# Nanobody mutations against a gammaproteobacterial short chain dehydrogenase

Target, a short chain dehydrogenase from Gammaproteobacteria: MIDESTGMTPGVRYEIENRERVEPFAGFFLDGKYYLTPELQTAIGWLEGNRFIYDELDPEGEPVFQDRVAGTIKDLKLTLSDGMTLDIQPIAGT

Starting nanobody, numbered sequentially along the chain: EVQLVESGGGVVQPGGSLRLSCAASGSISGILVMAWYRQAPGKQRELVALIIGGGRTDSADSVKGRFTISRVNAKDTVYLQMNSLRPEDTALYYCYMFTFEDFRGRSYWGQGTLVTVSS

Folding the sequences together gives this model.
Amino acid sequence: MIDESTGMTPGVRYEIENRERVEPFAGFFLDGKYYLTPELQTAIGWLEGNRFIYDELDPEGEPVFQDRVAGTIKDLKLTLSDGMTLDIQPIAGT
Amino acid sequence: EVQLVESGGGVVQPGGSLRLSCAASGSISGILVMAWYRQAPGKQRELVALIIGGGRTDSADSVKGRFTISRVNAKDTVYLQMNSLRPEDTALYYCYMFTFEDFRGRSYWGQGTLVTVSS
Repeated sequence: MIDESTGMTPGVRYEIENRERVEPFAGFFLDGKYYLTPELQTAIGWLEGNRFIYDELDPEGEPVFQDRVAGTIKDLKLTLSDGMTLDIQPIAGT
Repeated sequence: EVQLVESGGGVVQPGGSLRLSCAASGSISGILVMAWYRQAPGKQRELVALIIGGGRTDSADSVKGRFTISRVNAKDTVYLQMNSLRPEDTALYYCYMFTFEDFRGRSYWGQGTLVTVSS
């Protein structure tokens, strides 16, 4: 279940607006998970409530942190830990 | 400047196997994704397989059951084991790492290693 405060609707794909910081975020949110591409079924991040969570790897591929918070989502805005905000919008034809 | 270096490409007959390796030439921090992409002549680059945080892996439907992305316990680099190779797997294979540090995303690409599947 998606936290209502995020502004996201179940079954709808959402993208982060393409800005300098978000080129690698060219994926999409769907049902509380974040995916790099439609062809892959494994999420690279997820929501816990309105918190956007991910794990990191070191250069050898070993996990470095558990559940690193990228930011929070409220009303289709992702607020990063440094305070910067990015807009989230639905992808047409989802 | 950090560079990713692939190895293990070559020429192999259909049904054969190859194992690709990727190593970073320097220090990279904040890695979110390690992956392999491929690009055949005249086609767009496509994601083949990835490892994300927590060690979870995934692969494209076209290679599921044939290709396995992995790393070894000795903290070696990431590997792509390719089995049951087909002519359509012929492509330039790229190692890829994506970092997300202080909310600055950065992509690192290798130069590619050529895999040719033909008799």

Every structure described here, and every gain, loss or lack of effect, is computed rather than measured.

## Ile28 to Leu and Gly55 to Ser

With these mutations in the binder's CDR1 and CDR2, the variant ranks worse than the starting design, which remains the baseline. Neither can be placed reliably on the target, so contacts offer no explanation.

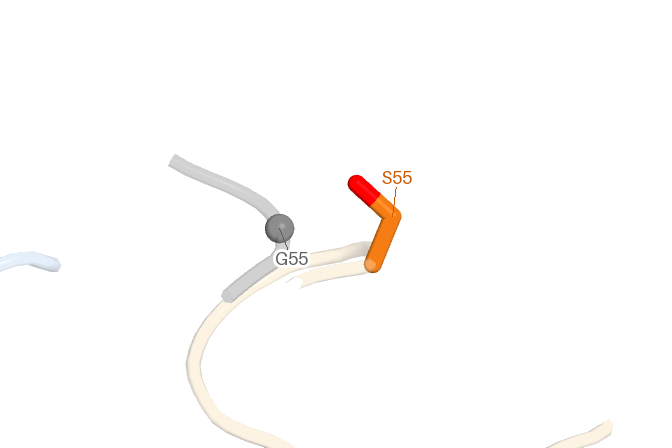
Gly55 to Ser, with no target residue near enough to draw; close-ups show old side chains in gray, new ones in orange and target residues in blue. Dashes in these pictures mark polar contacts in a single prediction; the text follows the consensus of the predictions, so the two can differ.

## Ile31 to Leu and Phe103 to Tyr

These conservative mutations in CDR1 and CDR3 leave predicted binding essentially unchanged. The binder's position is still uncertain, and the baseline stays.

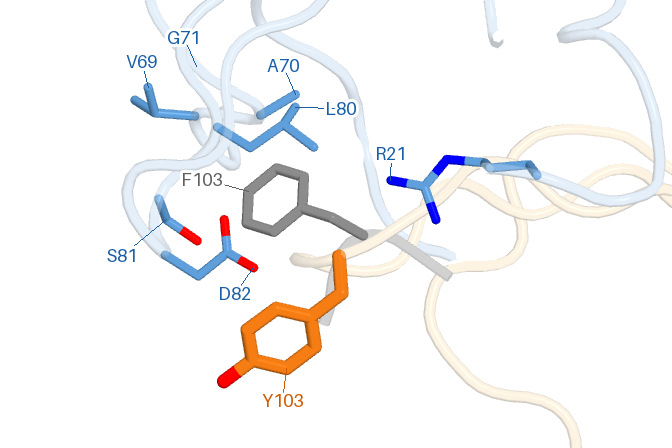
Phe103 to Tyr, with target residues including Leu80, Ser81 and Asp82.

## Phe98 to Tyr and Phe100 to Glu

This CDR3 variant ranks worse and is dropped. Both mutations add polarity, but without a dependable model of the complex the loss cannot be traced to either.

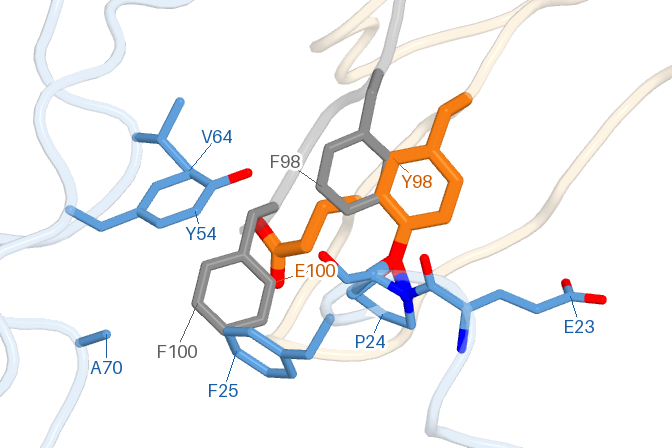
Phe98 to Tyr and Phe100 to Glu, with target Phe25, Tyr54 and Ala70.

## Gly30 to His and Phe103 to Tyr

Predicted binding is greatly improved by this CDR1 and CDR3 pair, which becomes the baseline. A credible complex now emerges. Binder His30 rests against target Glu56, hydrogen bonds to it through backbone and side chain, and also bonds to target Arg68. Binder Tyr103 lies against target Asp82.

Tyr103 brought no gain alongside Leu31, which points toward the histidine and its ability to donate and accept hydrogen bonds, although His30 is never tested alone.

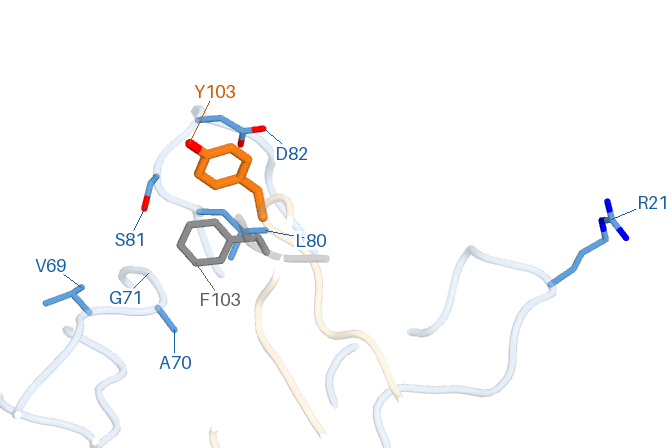
Phe103 to Tyr, with target residues including Ala70, Ser81 and Asp82.

## Leu50 to Met and Gly53 to Ala

Mutating these CDR2 positions reduces predicted binding, and neither change is kept. Met50 retains leucine's contacts with target Leu36, Leu40 and Thr42 and reaches Ile44, while Ala53 presses on target Asp55, which glycine only grazed. Binder Arg71 gains a backbone partner in target Glu60, but binder His30, Met34 and Ile52 lose target Arg68, Leu57 and Ile44, respectively. The added reach may come at the expense of neighboring contacts.

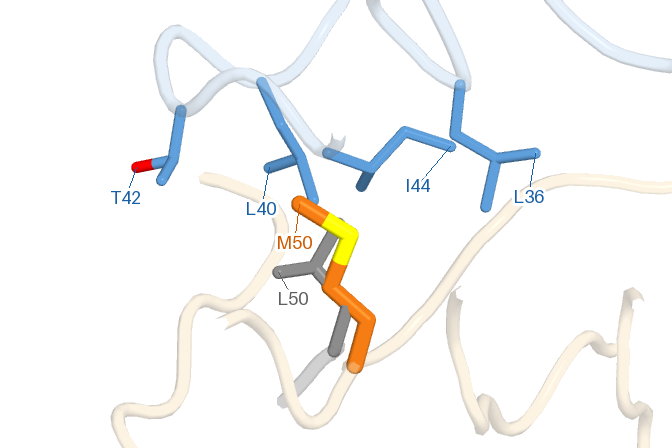
Leu50 to Met, with target Leu36, Leu40, Thr42 and Ile44.

## Ser59 to Ala and Tyr103 to Trp

The variant, altered in CDR2 and CDR3, ranks worse, so the baseline holds. Binder position 59 only brushes target Leu40 with either side chain. Trp103 leaves target Asp82 for Ala70, Leu80 and Ser81, and the binder shifts, losing His30's hydrogen bond to target Arg68 and its backbone bond to target Glu56. Accommodating the larger ring may be what displaces CDR1.

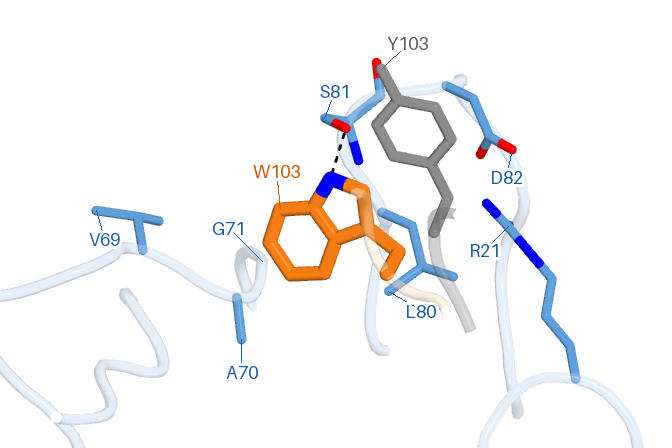
Tyr103 to Trp, with target Ala70, Leu80, Ser81 and Asp82.

## Phe98 to Leu and Gly105 to Glu

Together these CDR3 mutations improve predicted binding, and both enter the baseline. Leu98 contacts target Ala26, where phenylalanine met Phe25. Gly105 scarcely reached target Phe25, whereas Glu105 lies against target Phe25, Tyr34 and Tyr54 and hydrogen bonds to both tyrosines and the Ala26 backbone. A carboxylate suits this site because tyrosine hydroxyls and backbone amides are hydrogen bond donors.

The binder also shifts. Its Arg104 gains contact with target Leu80 and a salt bridge to Asp82, while its His30 loses the Arg68 bond and the backbone bond to Glu56. The CDR3 gains appear to outweigh the CDR1 losses.

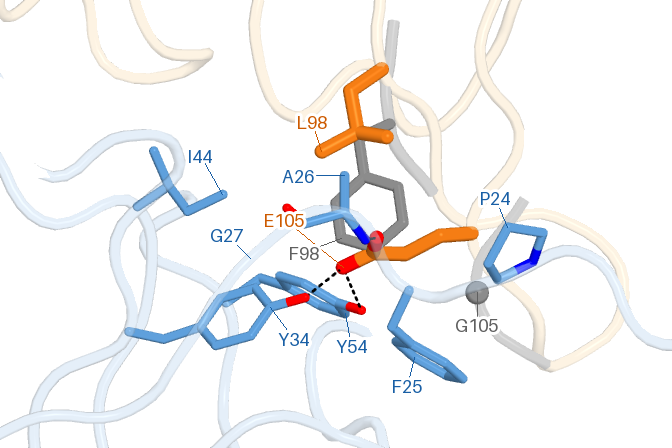
Gly105 to Glu and Phe98 to Leu, with target Phe25, Ala26, Tyr34 and Tyr54.

## Arg56 to Asn and Leu98 to Pro

Predicted binding is sharply reduced by this CDR2 and CDR3 pair, which is discarded. Binder Arg56 formed a salt bridge with target Asp55 and Leu98 touched target Ala26, but neither replacement holds a lasting contact. Asparagine lacks the charge and reach, and proline may distort CDR3, where Arg104 loses target Met84 and Glu105 no longer lies against target Tyr34. New contacts with target Glu56 and Phe65 evidently do not compensate.

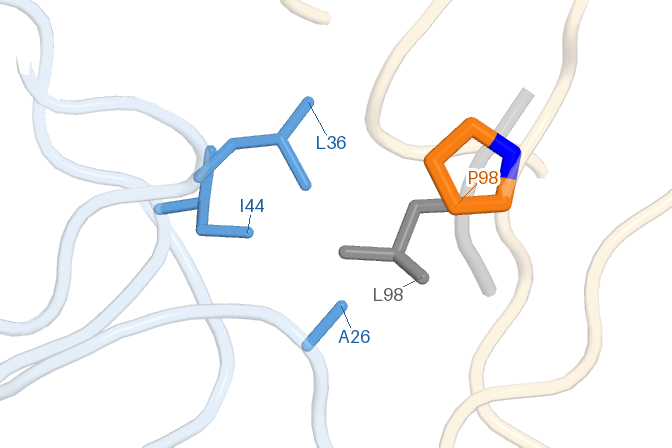
Leu98 to Pro, with target Ala26, Leu36 and Ile44.

## Phe100 to Val and Glu105 to Ser

With both CDR3 side chains shortened, the variant ranks far worse and the baseline stands. Val100 touches target Phe25 instead of the Tyr54 and Ala70 that phenylalanine covered. Ser105 keeps only the Phe25 contact, losing glutamate's hydrogen bonds. The binder shifts, and its Leu98 leaves target Ala26. Both replacements seem too short for this aromatic patch, though their effects cannot be separated.

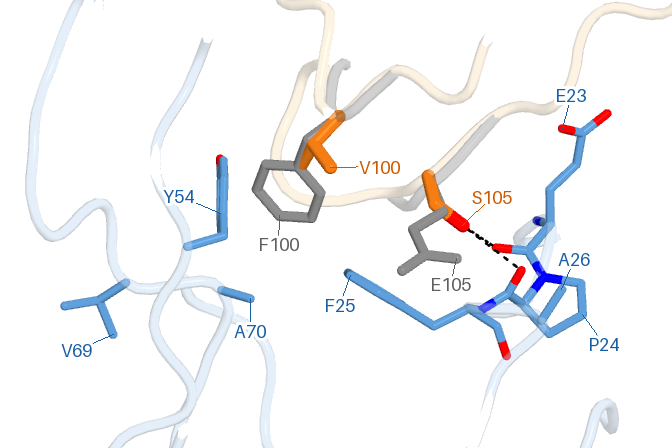
Glu105 to Ser and Phe100 to Val, with target Phe25, Ala26, Tyr54 and Ala70.

## Leu32 to Ile and Ile52 to Thr

This CDR1 and CDR2 variant ranks better and is adopted as the baseline. Ile32 keeps leucine's contact with target Tyr54 but gives up Glu56. Thr52 retains target Ile44 and exchanges Thr42 for Asp55, to which it hydrogen bonds. Binder Gly53 and Gly54 now bond backbone to backbone with target Asp55, and binder Arg56 settles against target Thr42. A smaller, polar side chain may let CDR2 approach the aspartate, but the gain belongs to the pair.

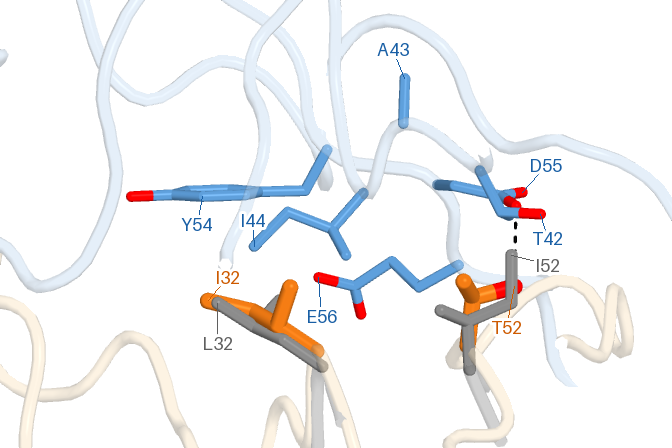
Ile52 to Thr and Leu32 to Ile, with target Thr42, Ile44, Tyr54 and Asp55.

## Ser59 to Gly and Glu105 to Arg

These CDR2 and CDR3 mutations greatly reduce predicted binding and are not retained. The binder can no longer be positioned reliably. Its Ser59 only skimmed target Leu40, so the charge reversal is the likelier cause: arginine cannot accept the hydrogen bonds that glutamate receives from target Ala26, Tyr34 and Tyr54.

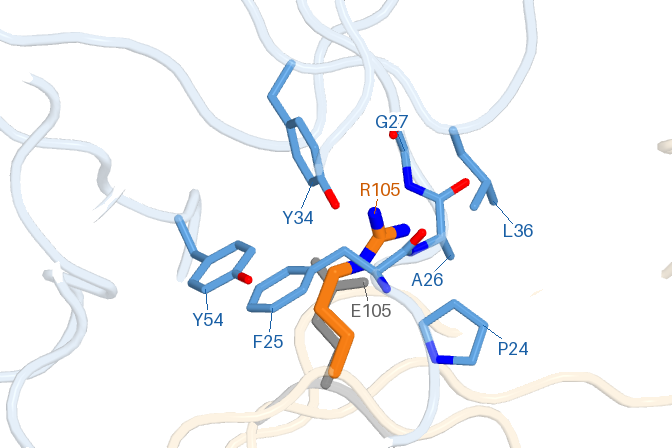
Glu105 to Arg, laid onto the baseline's pose, with target Ala26, Tyr34 and Tyr54.

## Asp58 to Glu and Tyr103 to Phe

Predicted binding is about the same with these CDR2 and CDR3 mutations, and the baseline is kept. Like aspartate, Glu58 touches target Leu40 and Thr42 and hydrogen bonds to the Gln41 and Thr42 backbone and the Thr42 side chain. It also leans on Gln41, and binder His30 gains a bond to target Glu56. Phe103 preserves the contacts with target Ser81 and Asp82, suggesting that the tyrosine hydroxyl contributes little.

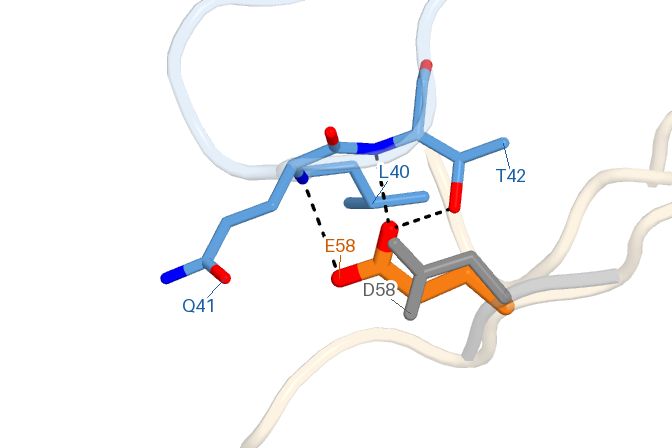
Asp58 to Glu, with target Leu40, Gln41 and Thr42.

## Gly54 to Arg and Asp58 to Glu

This CDR2 variant ranks level with the baseline and does not replace it. Arg54 trades glycine's backbone bond to target Asp55 for a salt bridge and reaches target Trp46, while Glu58 again preserves aspartate's hydrogen bonds. Binder Thr52 loses target Ile44 and binder Phe100 loses target Phe25, so gains and losses may cancel.

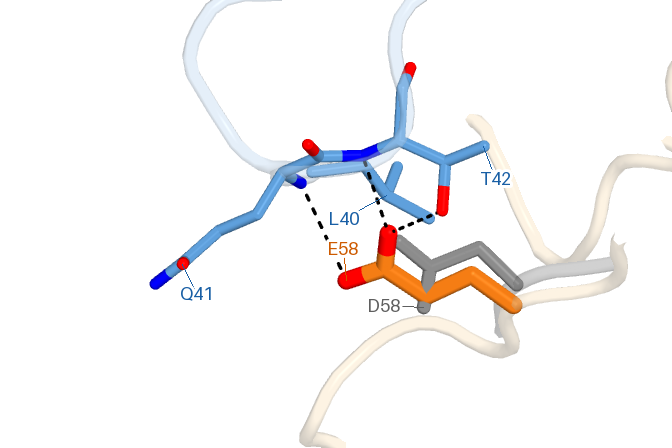
Asp58 to Glu, with target Leu40, Gln41 and Thr42.

## Ile32 to Val and Glu105 to Pro

A large reduction in predicted binding follows these CDR1 and CDR3 mutations, and both are dropped. Val32 still meets target Tyr54. Pro105 sits against target Pro24, Phe25 and Tyr54 but makes none of glutamate's hydrogen bonds, and binder Thr52 detaches from target Ile44 and Asp55. Nonpolar contact alone appears insufficient at binder position 105.

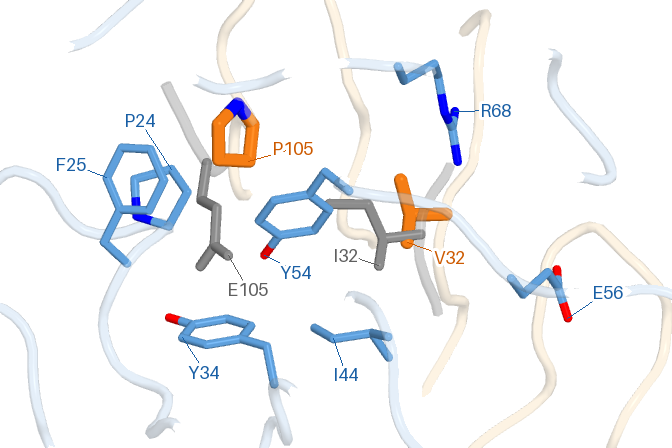
Glu105 to Pro and Ile32 to Val, with target Pro24, Phe25, Tyr34 and Tyr54.

## Gly53 to Pro and Gly54 to Glu

Replacing both CDR2 glycines leaves predicted binding roughly unchanged, and the baseline stays. Their backbone bonds to target Asp55 disappear, as do binder Thr52's contacts. Pro53 finds no stable partner. Glu54 touches target Asp55 and Leu57 and bonds to the Glu56 backbone, but brings a negative charge near Asp55. The contacts do not readily explain why this costs so little.

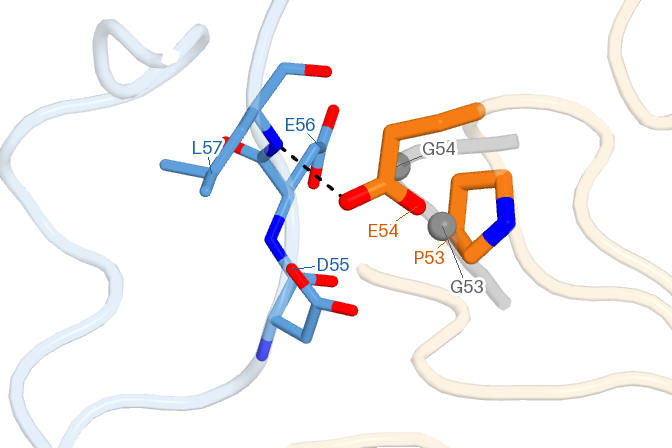
Gly54 to Glu and Gly53 to Pro, with target Asp55, Glu56 and Leu57.

## Arg104 to Ile and Glu105 to Thr

Without these CDR3 charges the variant ranks far worse, and it is set aside. Ile104 loses arginine's salt bridge to target Asp82 and its contacts with Leu80 and Met84. Thr105 only grazes target Glu23, Pro24 and Phe25, forfeiting glutamate's hydrogen bonds. Binder Tyr96 and Leu98 also lose target Leu36 and Ala26, suggesting that the long, charged side chains help seat the whole loop.

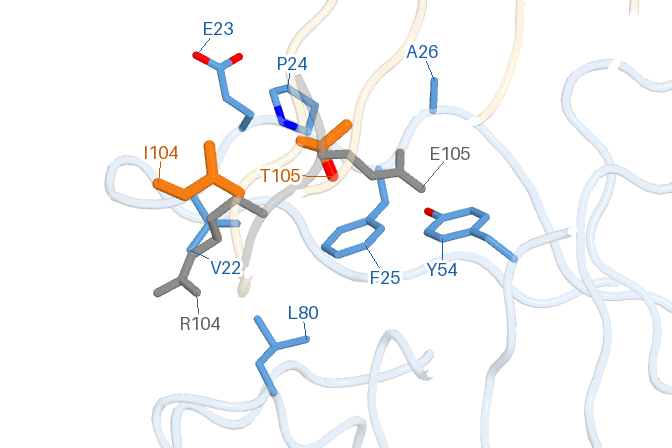
Glu105 to Thr and Arg104 to Ile, with target Phe25, Ala26, Tyr54 and Leu80.

## Thr52 to Lys and Gly53 to Glu

Predicted binding is heavily reduced in this CDR2 variant, leaving the baseline in place. No trustworthy complex is obtained. The original residues both hydrogen bonded to target Asp55, so lysine may crowd the site or glutamate may repel the aspartate, but neither explanation can be checked against contacts.

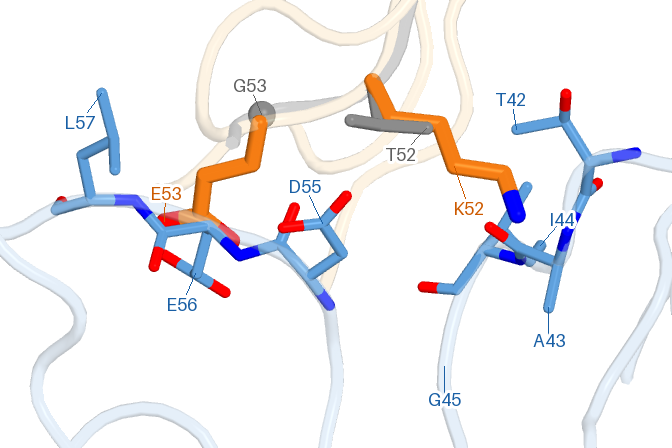
Thr52 to Lys and Gly53 to Glu, laid onto the baseline's pose, with target Ile44, Asp55 and Glu56.

## Thr52 to Ile and Asp58 to Glu

These CDR2 mutations leave the ranking about the same and are not adopted. Ile52 touches target Thr42 instead of Ile44 and Asp55, and binder Gly53 and Gly54 lose their backbone bonds to Asp55. Glu58 maintains the hydrogen bonds to target Gln41 and Thr42. This neutral result cautions against crediting Thr52 alone for the earlier improvement.

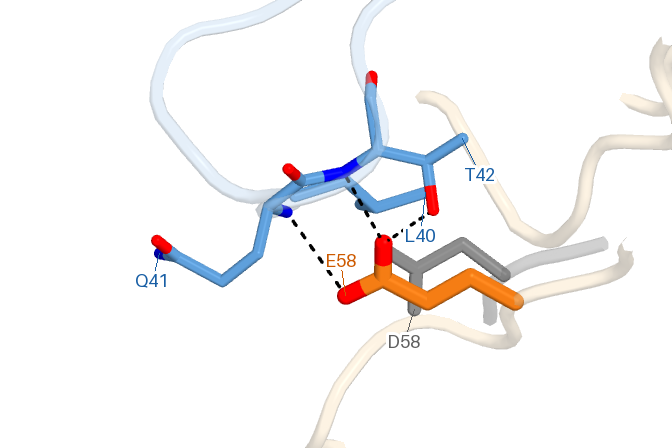
Asp58 to Glu, with target Leu40, Gln41 and Thr42.

## The final design and the target's preferences

The best design carries Gly30 to His, Leu32 to Ile, Ile52 to Thr, Phe98 to Leu, Phe103 to Tyr and Gly105 to Glu. It ranks far better than the start, and its interface is predicted with confidence.

Final sequence: EVQLVESGGGVVQPGGSLRLSCAASGSISHIIVMAWYRQAPGKQRELVALITGGGRTDSADSVKGRFTISRVNAKDTVYLQMNSLRPEDTALYYCYMLTFEDYRERSYWGQGTLVTVSS

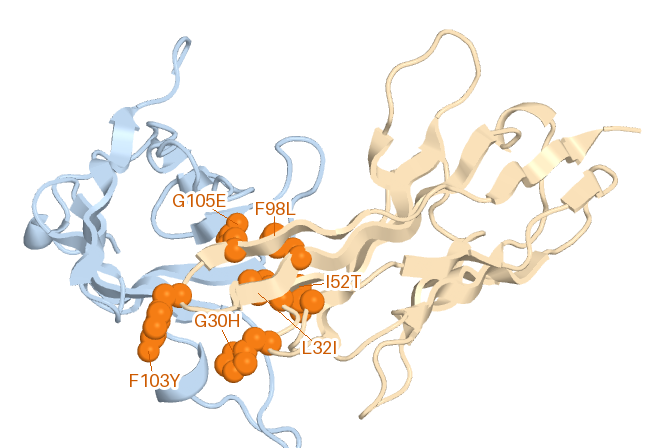
The whole final complex, with the target in pale blue, the binder in pale orange and side chains that differ from the start as orange spheres.

The predictions most consistently favor glutamate at binder position 105, accepting hydrogen bonds from target Tyr34, Tyr54 and the Ala26 backbone. Every variant replacing it ranks far worse, although each carries a second mutation. Around it, they favor leucine at 98 against target Ala26, phenylalanine at 100 against target Phe25, Tyr54 and Ala70, and arginine at 104 pairing with target Asp82. Position 103 accepts tyrosine or phenylalanine. In CDR1, binder Ile32 covers target Tyr54, while His30 accompanies the first large gain but has no steady contact in the final model.

In CDR2, the predictions favor arginine at 56 opposite target Asp55 and either acidic residue at 58 beside target Gln41 and Thr42. Binder Leu50 and framework Leu47 supply nonpolar contact with target Leu40. Positions 52 to 54 tolerate several mutations, so their hydrogen bonds to target Asp55 appear replaceable.

The changes to avoid, judging from paired mutations, are short, nonpolar or positive side chains at 105, loss of the arginines at 56 and 104, proline at 98, valine at 100, tryptophan at 103, methionine at 50 with alanine at 53, and lysine at 52 with glutamate at 53.